The surface this nanobody covers on its target, a PqqD family protein from Bacteroidota, spans a pair of strands, the adjoining loops and the helices beside them.

Target sequence: MADLKSVPLQSPSVVTRKTGNEYILVPVTDNIADMNSVYTLNETGAFLWELIDGENNIEDMIEALIREYDIDEANATTDVFEFISEMHKYLIINE

Starting nanobody: QVQLQESGGGLVMTGGSLRLSCAVSGRTISDLVMAWFRQAPGKEREFVSGMLANVGITYSADSVKDRFTISRDKTKNTVYLQMNSLKPEDTAVYYCAAIESMIKRISTDENDYDYWGQGTQVTVSS

Here is the predicted structure of the unmutated complex.
Amino acid sequence: MADLKSVPLQSPSVVTRKTGNEYILVPVTDNIADMNSVYTLNETGAFLWELIDGENNIEDMIEALIREYDIDEANATTDVFEFISEMHKYLIINE
Amino acid sequence: QVQLQESGGGLVMTGGSLRLSCAVSGRTISDLVMAWFRQAPGKEREFVSGMLANVGITYSADSVKDRFTISRDKTKNTVYLQMNSLKPEDTAVYYCAAIESMIKRISTDENDYDYWGQGTQVTVSS
Repeated sequence: MADLKSVPLQSPSVVTRKTGNEYILVPVTDNIADMNSVYTLNETGAFLWELIDGENNIEDMIEALIREYDIDEANATTDVFEFISEMHKYLIINE
Repeated sequence: QVQLQESGGGLVMTGGSLRLSCAVSGRTISDLVMAWFRQAPGKEREFVSGMLANVGITYSADSVKDRFTISRDKTKNTVYLQMNSLKPEDTAVYYCAAIESMIKRISTDENDYDYWGQGTQVTVSS
């Protein structure tokens, strides 16, 4: 589980396509897309995904979520940690 | 708050067709991973077909992929399972299930699903 100072980075092995406000993420292994492991992000997930740039740490992402959606810190913290945990589980981000 | 209600089950002859419906309330299906599972008597519940309803991406179990098609109607907030070329082996209670998550993927693991309908019986006779 990441801590507040961790700086996540989008995996180079994931191809993304953004259509409107929706992201489609497809893992690629040996230049072959794994179409059985296709992911999409809701609006909040897309917002967080764009923050995963190798510069923002988890605390930065929580603060951004609070500012963007005007939600309390406890809920924002839960959402960010849950999001990061699932992204690690699916190997979509690196630490 | 998310509620799922299946309908459309019944008795059908081998080779026949049925369309199941899953009406969803409490959330738009575009925010959910939607799936159908089934449980035959004396067997474990198994994945049938699933959908990322926002983008229309689907995945079906090998045993049904040539005969069953999952689809949706966003205006009715409803997901369907069109079942063709039915066999006695398809006899089961069919369940609609959903995952609510910021990151969505179709999962074949029933334990990943947060919300479940009560099920609708499908019986395929000889």

All structures here are computed, and effects on binding are inferred from those models rather than measured. Numbering is sequential along each chain and follows no antibody scheme. Mutations are always in the binder, and each variant is built on and compared with the best design so far, called the template.

Binder Asn54, in CDR2, touches target Glu22 and hydrogen-bonds to Thr40. What does mutating asparagine 54 to leucine do? It is expected to reduce affinity. No reliable binding arrangement emerges, perhaps because leucine cannot supply that hydrogen bond.

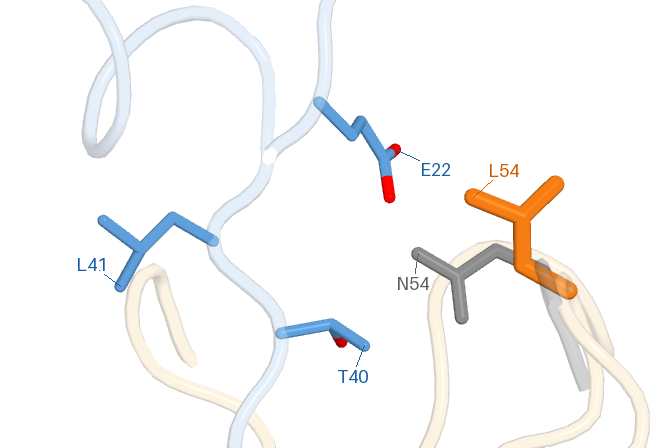
Asparagine 54 to leucine, with the old side chain gray, the new one orange, and target Glu22, Thr40 and Leu41 blue. Throughout, dashed lines are the polar contacts of just the one model drawn; the description keeps to bonds found in a majority of the models.

What about isoleucine 57 to leucine, where CDR2 rests on target Ile24 and Val38? Predicted affinity is essentially unchanged, so the template stays. Leucine keeps only Val38, suggesting that this position's contact with Ile24 matters little.

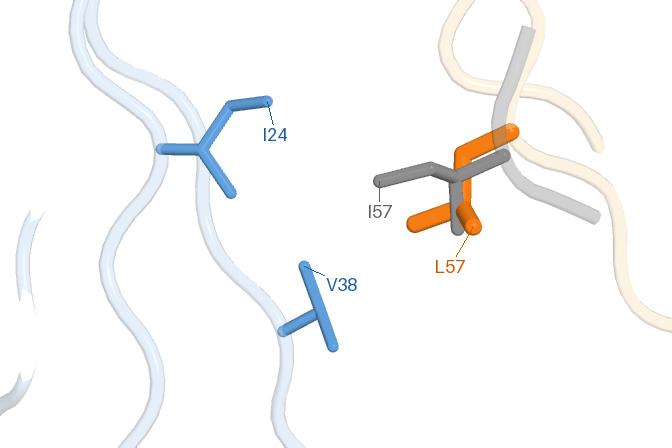
Isoleucine 57 to leucine, beside target Ile24 and Val38.

In CDR3, Ile103 sits among target Tyr39, Leu41, Glu86, Met87 and Tyr90. How does isoleucine 103 to leucine fare? It is expected to enhance affinity greatly, and this variant becomes the template. Leucine keeps those neighbours and reaches target Ile92, so branching farther from the backbone probably suits this largely hydrophobic pocket. Elsewhere, binder Leu52 replaces Val55 against target Thr40, and binder Met102 gains target Gly45.

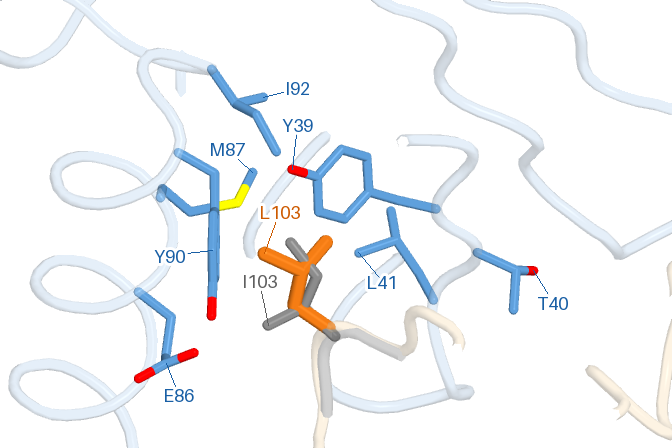
Isoleucine 103 to leucine, among target Tyr39, Leu41, Met87 and Ile92.

Binder Asn54 now hydrogen-bonds to target Glu22 and Thr40. What follows from asparagine 54 to methionine? Reduced affinity is expected. Methionine touches Glu22 but makes neither bond, a likely cost. Binder Lys104 gains a salt bridge to Glu22, while binder Asp31 brings a like charge close to it.

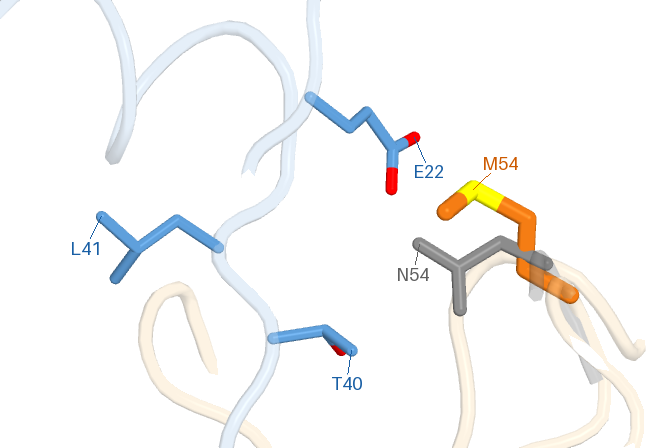
Asparagine 54 to methionine, near target Glu22 and Thr40.

Met102 in CDR3 shares a backbone hydrogen bond with target Asn42 and lies against Thr44, Gly45, Asp79 and Phe83. What happens with methionine 102 to alanine? The mutation is expected to reduce affinity sharply. The model cannot place the binder convincingly, plausibly because a methyl group cannot fill methionine's space.

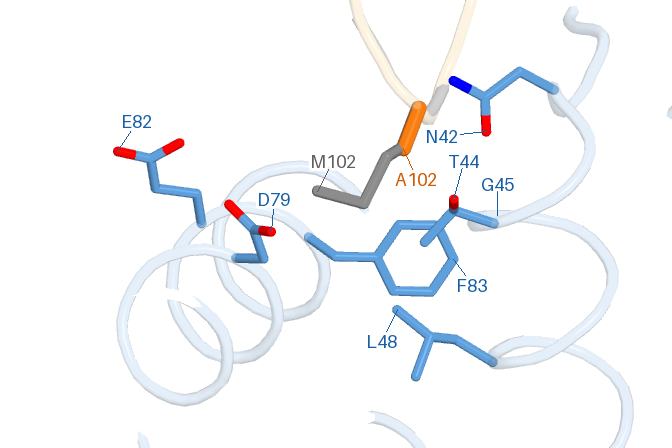
Methionine 102 to alanine, with target Asn42, Thr44, Asp79 and Phe83.

How does the pocket around target Tyr39, Leu41, Met87 and Ile92 respond when its occupant changes, leucine 103 to lysine? A large reduction in affinity is expected. The complex becomes uncertain, and burying a charge among nonpolar groups is the likely penalty, even with target Glu86 nearby.

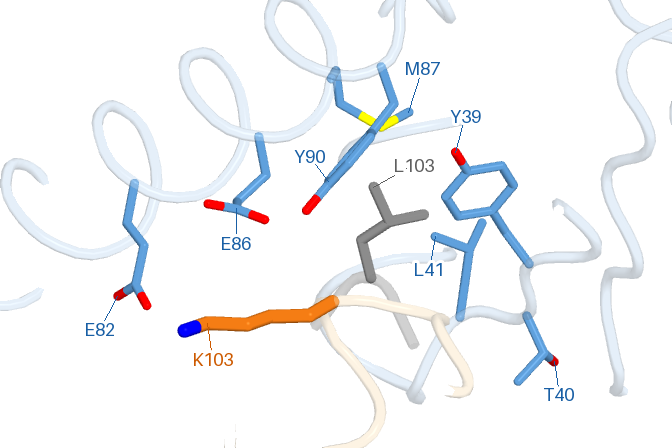
Leucine 103 to lysine, laid onto the template's pose, with target Leu41, Glu86 and Met87.

Where the binder hydrogen-bonds to target Glu22 and Thr40, what comes of asparagine 54 to isoleucine? This is expected to reduce affinity severely, and no dependable pose is found. Isoleucine lacks the polar amide, and its branch near the backbone may also strain the loop.

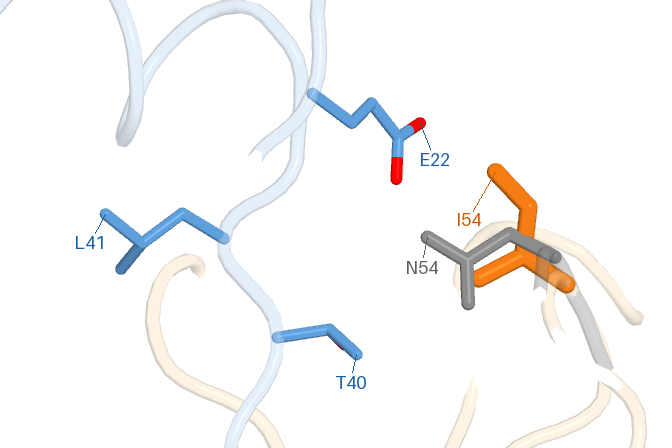
Asparagine 54 to isoleucine, beside target Glu22 and Thr40.

Lys104 in CDR3 lies against target Thr40, their backbones hydrogen-bonded. What is the effect of lysine 104 to glutamine? It is expected to enhance affinity and is carried forward. Glutamine keeps both interactions and binder Val55 regains Thr40, while binder Asn54 loses its bond to target Glu22 and binder Leu103 leaves target Tyr90. These contacts do not clearly explain the gain.

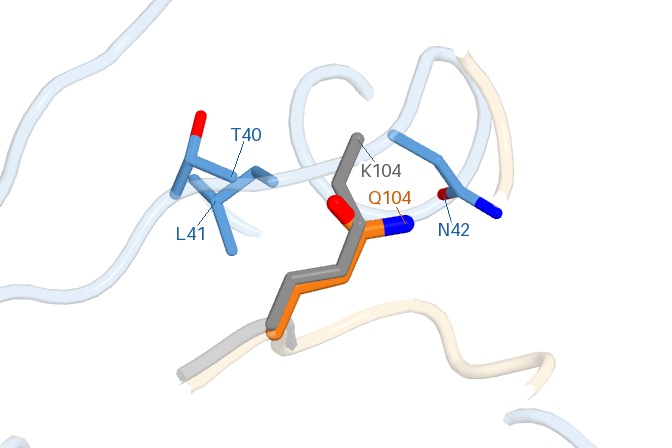
Lysine 104 to glutamine, alongside target Thr40, Leu41 and Asn42.

With binder Asn54 bonded only to target Thr40, how does asparagine 54 to tyrosine compare? Expected affinity falls. Tyrosine hydrogen-bonds to the backbone of target Asn21 and touches Glu22, Leu41 and Asn42, but these additions apparently fail to offset the lost bond or the extra bulk.

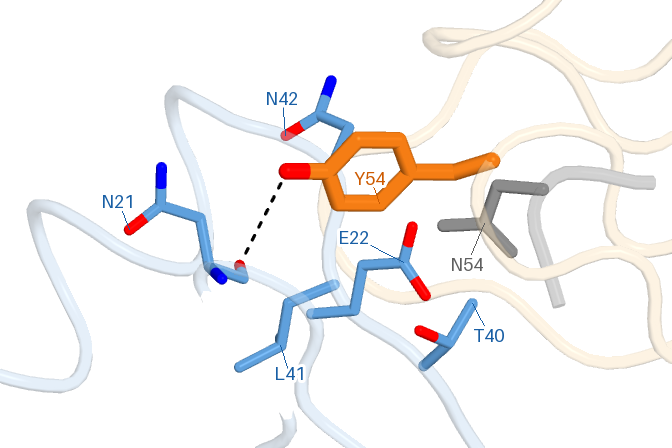
Asparagine 54 to tyrosine, with target Asn21, Glu22, Leu41 and Asn42.

Val55 in CDR2 contacts target Glu22, Ile24 and Thr40, while Ser101 in CDR3 grazes target Asn42. What if valine 55 to arginine accompanies serine 101 to aspartate? Together they are expected to reduce affinity greatly, leaving the binder's position unresolved. Either new charge might fit poorly, and their effects cannot be separated.

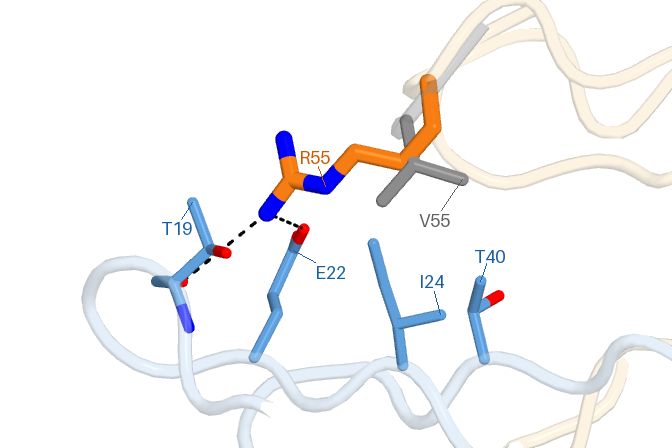
Valine 55 to arginine, near target Glu22, Ile24 and Thr40.

Leu52 in CDR2 meets target Tyr39 and Thr40, next to the patch under binder Val55. What results from leucine 52 to tyrosine plus valine 55 to methionine? A steep drop in affinity is expected. Yet the tyrosine touches Thr40 and bonds to the backbone of target Val38, methionine keeps valine's partners, and binder Gln104 adds a bond to Thr40. The contacts leave this loss unexplained.

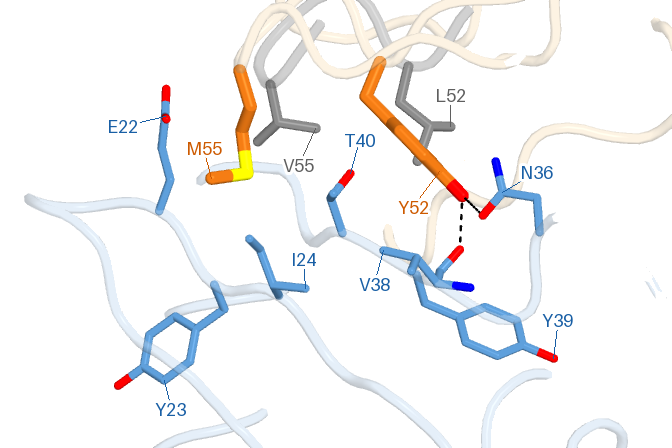
Leucine 52 to tyrosine and valine 55 to methionine, with target Ile24, Val38 and Thr40.

Binder Leu103 now touches target Tyr39, Leu41, Glu86, Met87 and Ile92. What does leucine 103 to tryptophan bring? It is expected to reduce affinity heavily. No trustworthy complex is predicted, probably because the double ring is too large for the pocket.

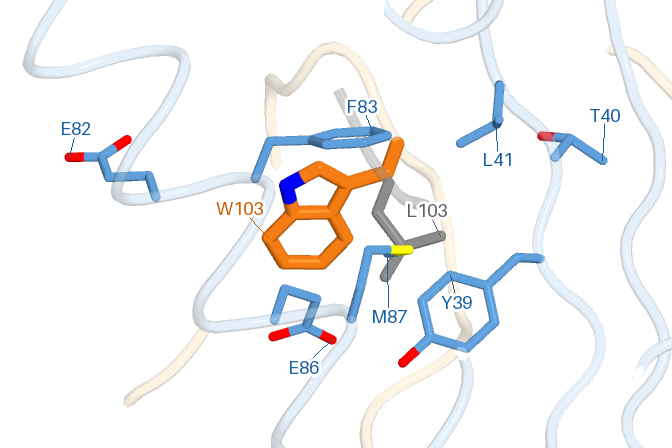
Leucine 103 to tryptophan, among target Tyr39, Leu41, Glu86 and Met87.

What about valine 55 to alanine, over target Glu22, Ile24 and Thr40, combined with leucine 103 to glycine in that pocket? Much weaker affinity is expected, and the binder finds no convincing position. Both mutations remove hydrophobic surface, a plausible cause, though neither is tested alone.

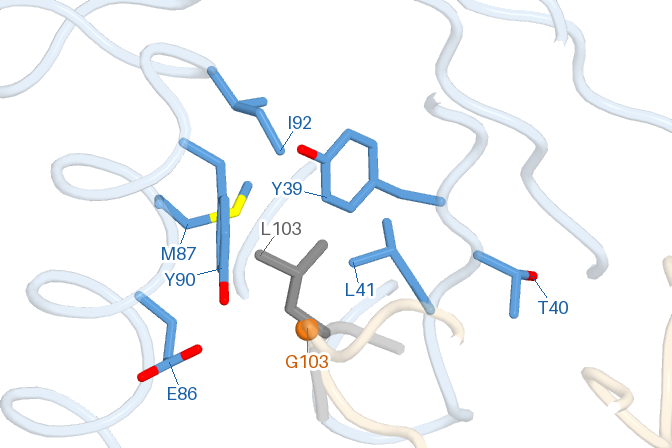
Leucine 103 to glycine, laid onto the template's pose, with target Tyr39, Leu41 and Met87.

At the side chain that hydrogen-bonds to target Thr40, how does asparagine 54 to phenylalanine perform? The variant is expected to have reduced affinity. The ring touches only target Glu22, seemingly a poor trade for the bond.

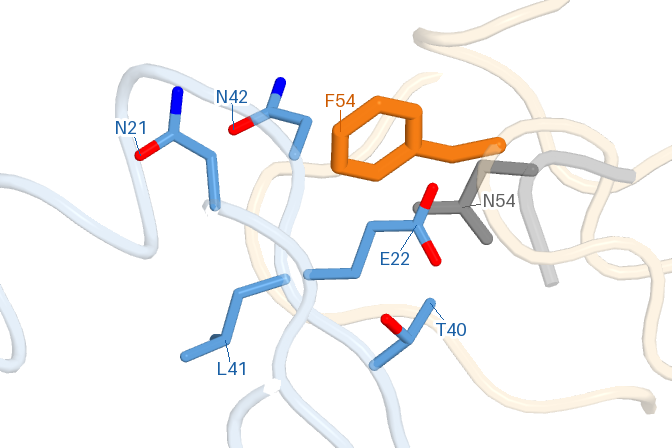
Asparagine 54 to phenylalanine, beside target Glu22 and Thr40.

Binder Met102 still contacts target Asn42, Thr44, Gly45, Asp79 and Phe83. What does methionine 102 to alanine do in the template carrying Gln104? It is again expected to reduce affinity, though less drastically. Alanine retains only the backbone bond to Asn42 and the contact with Phe83, which points to lost side-chain packing as the cost.

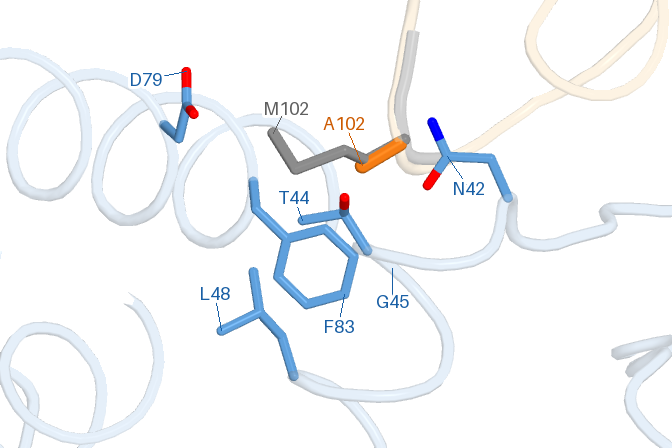
Methionine 102 to alanine, facing target Asn42, Gly45 and Phe83.

Binder Asn54 bonds to target Thr40, whereas Ile106 in CDR3 has no consistent partner. What happens with asparagine 54 to methionine plus isoleucine 106 to lysine? The pair is expected to enhance affinity, and both enter the template. Methionine settles against target Leu41 and Asn42, and lysine skims target Met35, Asn36 and Val38. Binder Asp31, in CDR1, gains a hydrogen bond to Asn42, and binder Gln104 adds one to Thr40, perhaps replacing asparagine's. Methionine alone was unfavorable in an earlier template, so context seems to matter, and neither mutation can take sole credit.

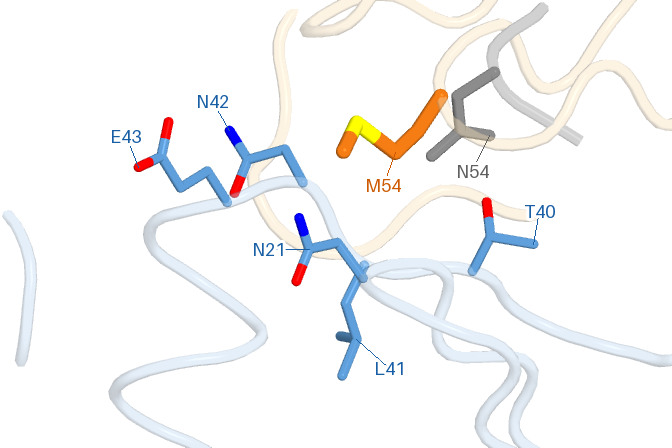
Asparagine 54 to methionine, with target Thr40, Leu41 and Asn42.

Binder Gln104 now bonds to target Thr40 through both backbone and side chain. Where does glutamine 104 to leucine lead? It is expected to reduce affinity substantially. Leucine keeps the backbone bond and touches Thr40, but cannot form the side-chain bond, the likely cost. Binder Asp31 also loses target Asn42, and binder Met54 loses target Leu41.

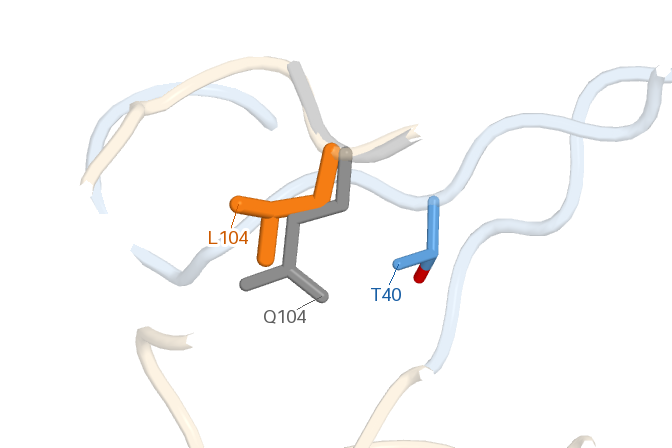
Glutamine 104 to leucine, against target Thr40.

Binder Ile57 touches target Ile24, and binder Leu103 fills the pocket by target Leu41 and Met87. How do isoleucine 57 to leucine and leucine 103 to phenylalanine fare together? Greatly reduced affinity is expected. The new leucine shifts to target Val38, the ring adds target Phe83 and Tyr90, and binder Met54 loses Leu41. Since the mutation at 57 was neutral earlier, crowding by the ring is the likelier cause, though it is not isolated.

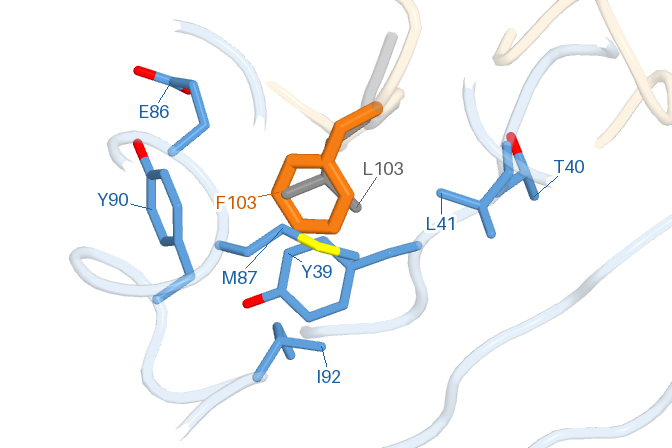
Leucine 103 to phenylalanine, among target Tyr39, Leu41, Met87 and Tyr90.

The best design combines asparagine 54 to methionine, isoleucine 103 to leucine, lysine 104 to glutamine and isoleucine 106 to lysine. Its interface is confidently modelled, and its expected affinity is far above that of the starting nanobody.

Final sequence: QVQLQESGGGLVMTGGSLRLSCAVSGRTISDLVMAWFRQAPGKEREFVSGMLAMVGITYSADSVKDRFTISRDKTKNTVYLQMNSLKPEDTAVYYCAAIESMLQRKSTDENDYDYWGQGTQVTVSS

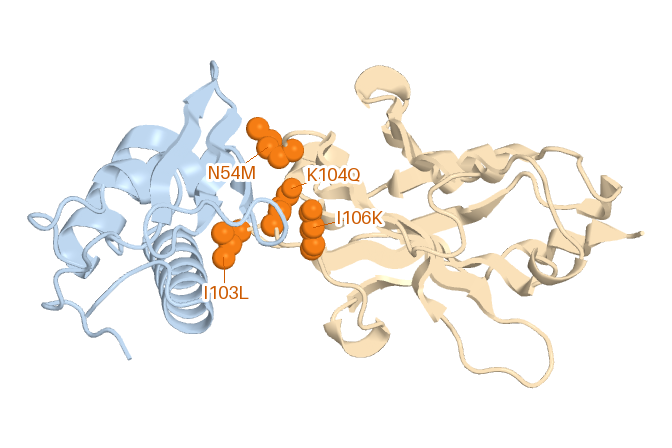
The final complex, with the target pale blue, the binder pale orange and the mutated side chains as orange spheres.

The predictions favor an interface centred on CDR3, with the backbones of binder positions 102 and 104 hydrogen-bonded to target Asn42 and Thr40. They prefer a long hydrophobic methionine at 102 against the helices, leucine at 103 in the pocket, and a neutral, polar glutamine at 104. Binder Arg105, never varied, contacts target Tyr39 and bonds to Tyr90. In CDR2, they support modest hydrophobic residues at 55 and 57, while 54 favors asparagine, or methionine when accompanied by Gln104 and Lys106.

They disfavor shortening 102, putting lysine or a large ring at 103, replacing glutamine with leucine at 104, placing branched hydrophobic or aromatic residues at 54, and enlarging 52 and 55 together. On this surface, suitable shape and polarity appear to matter more than simply touching more of the target.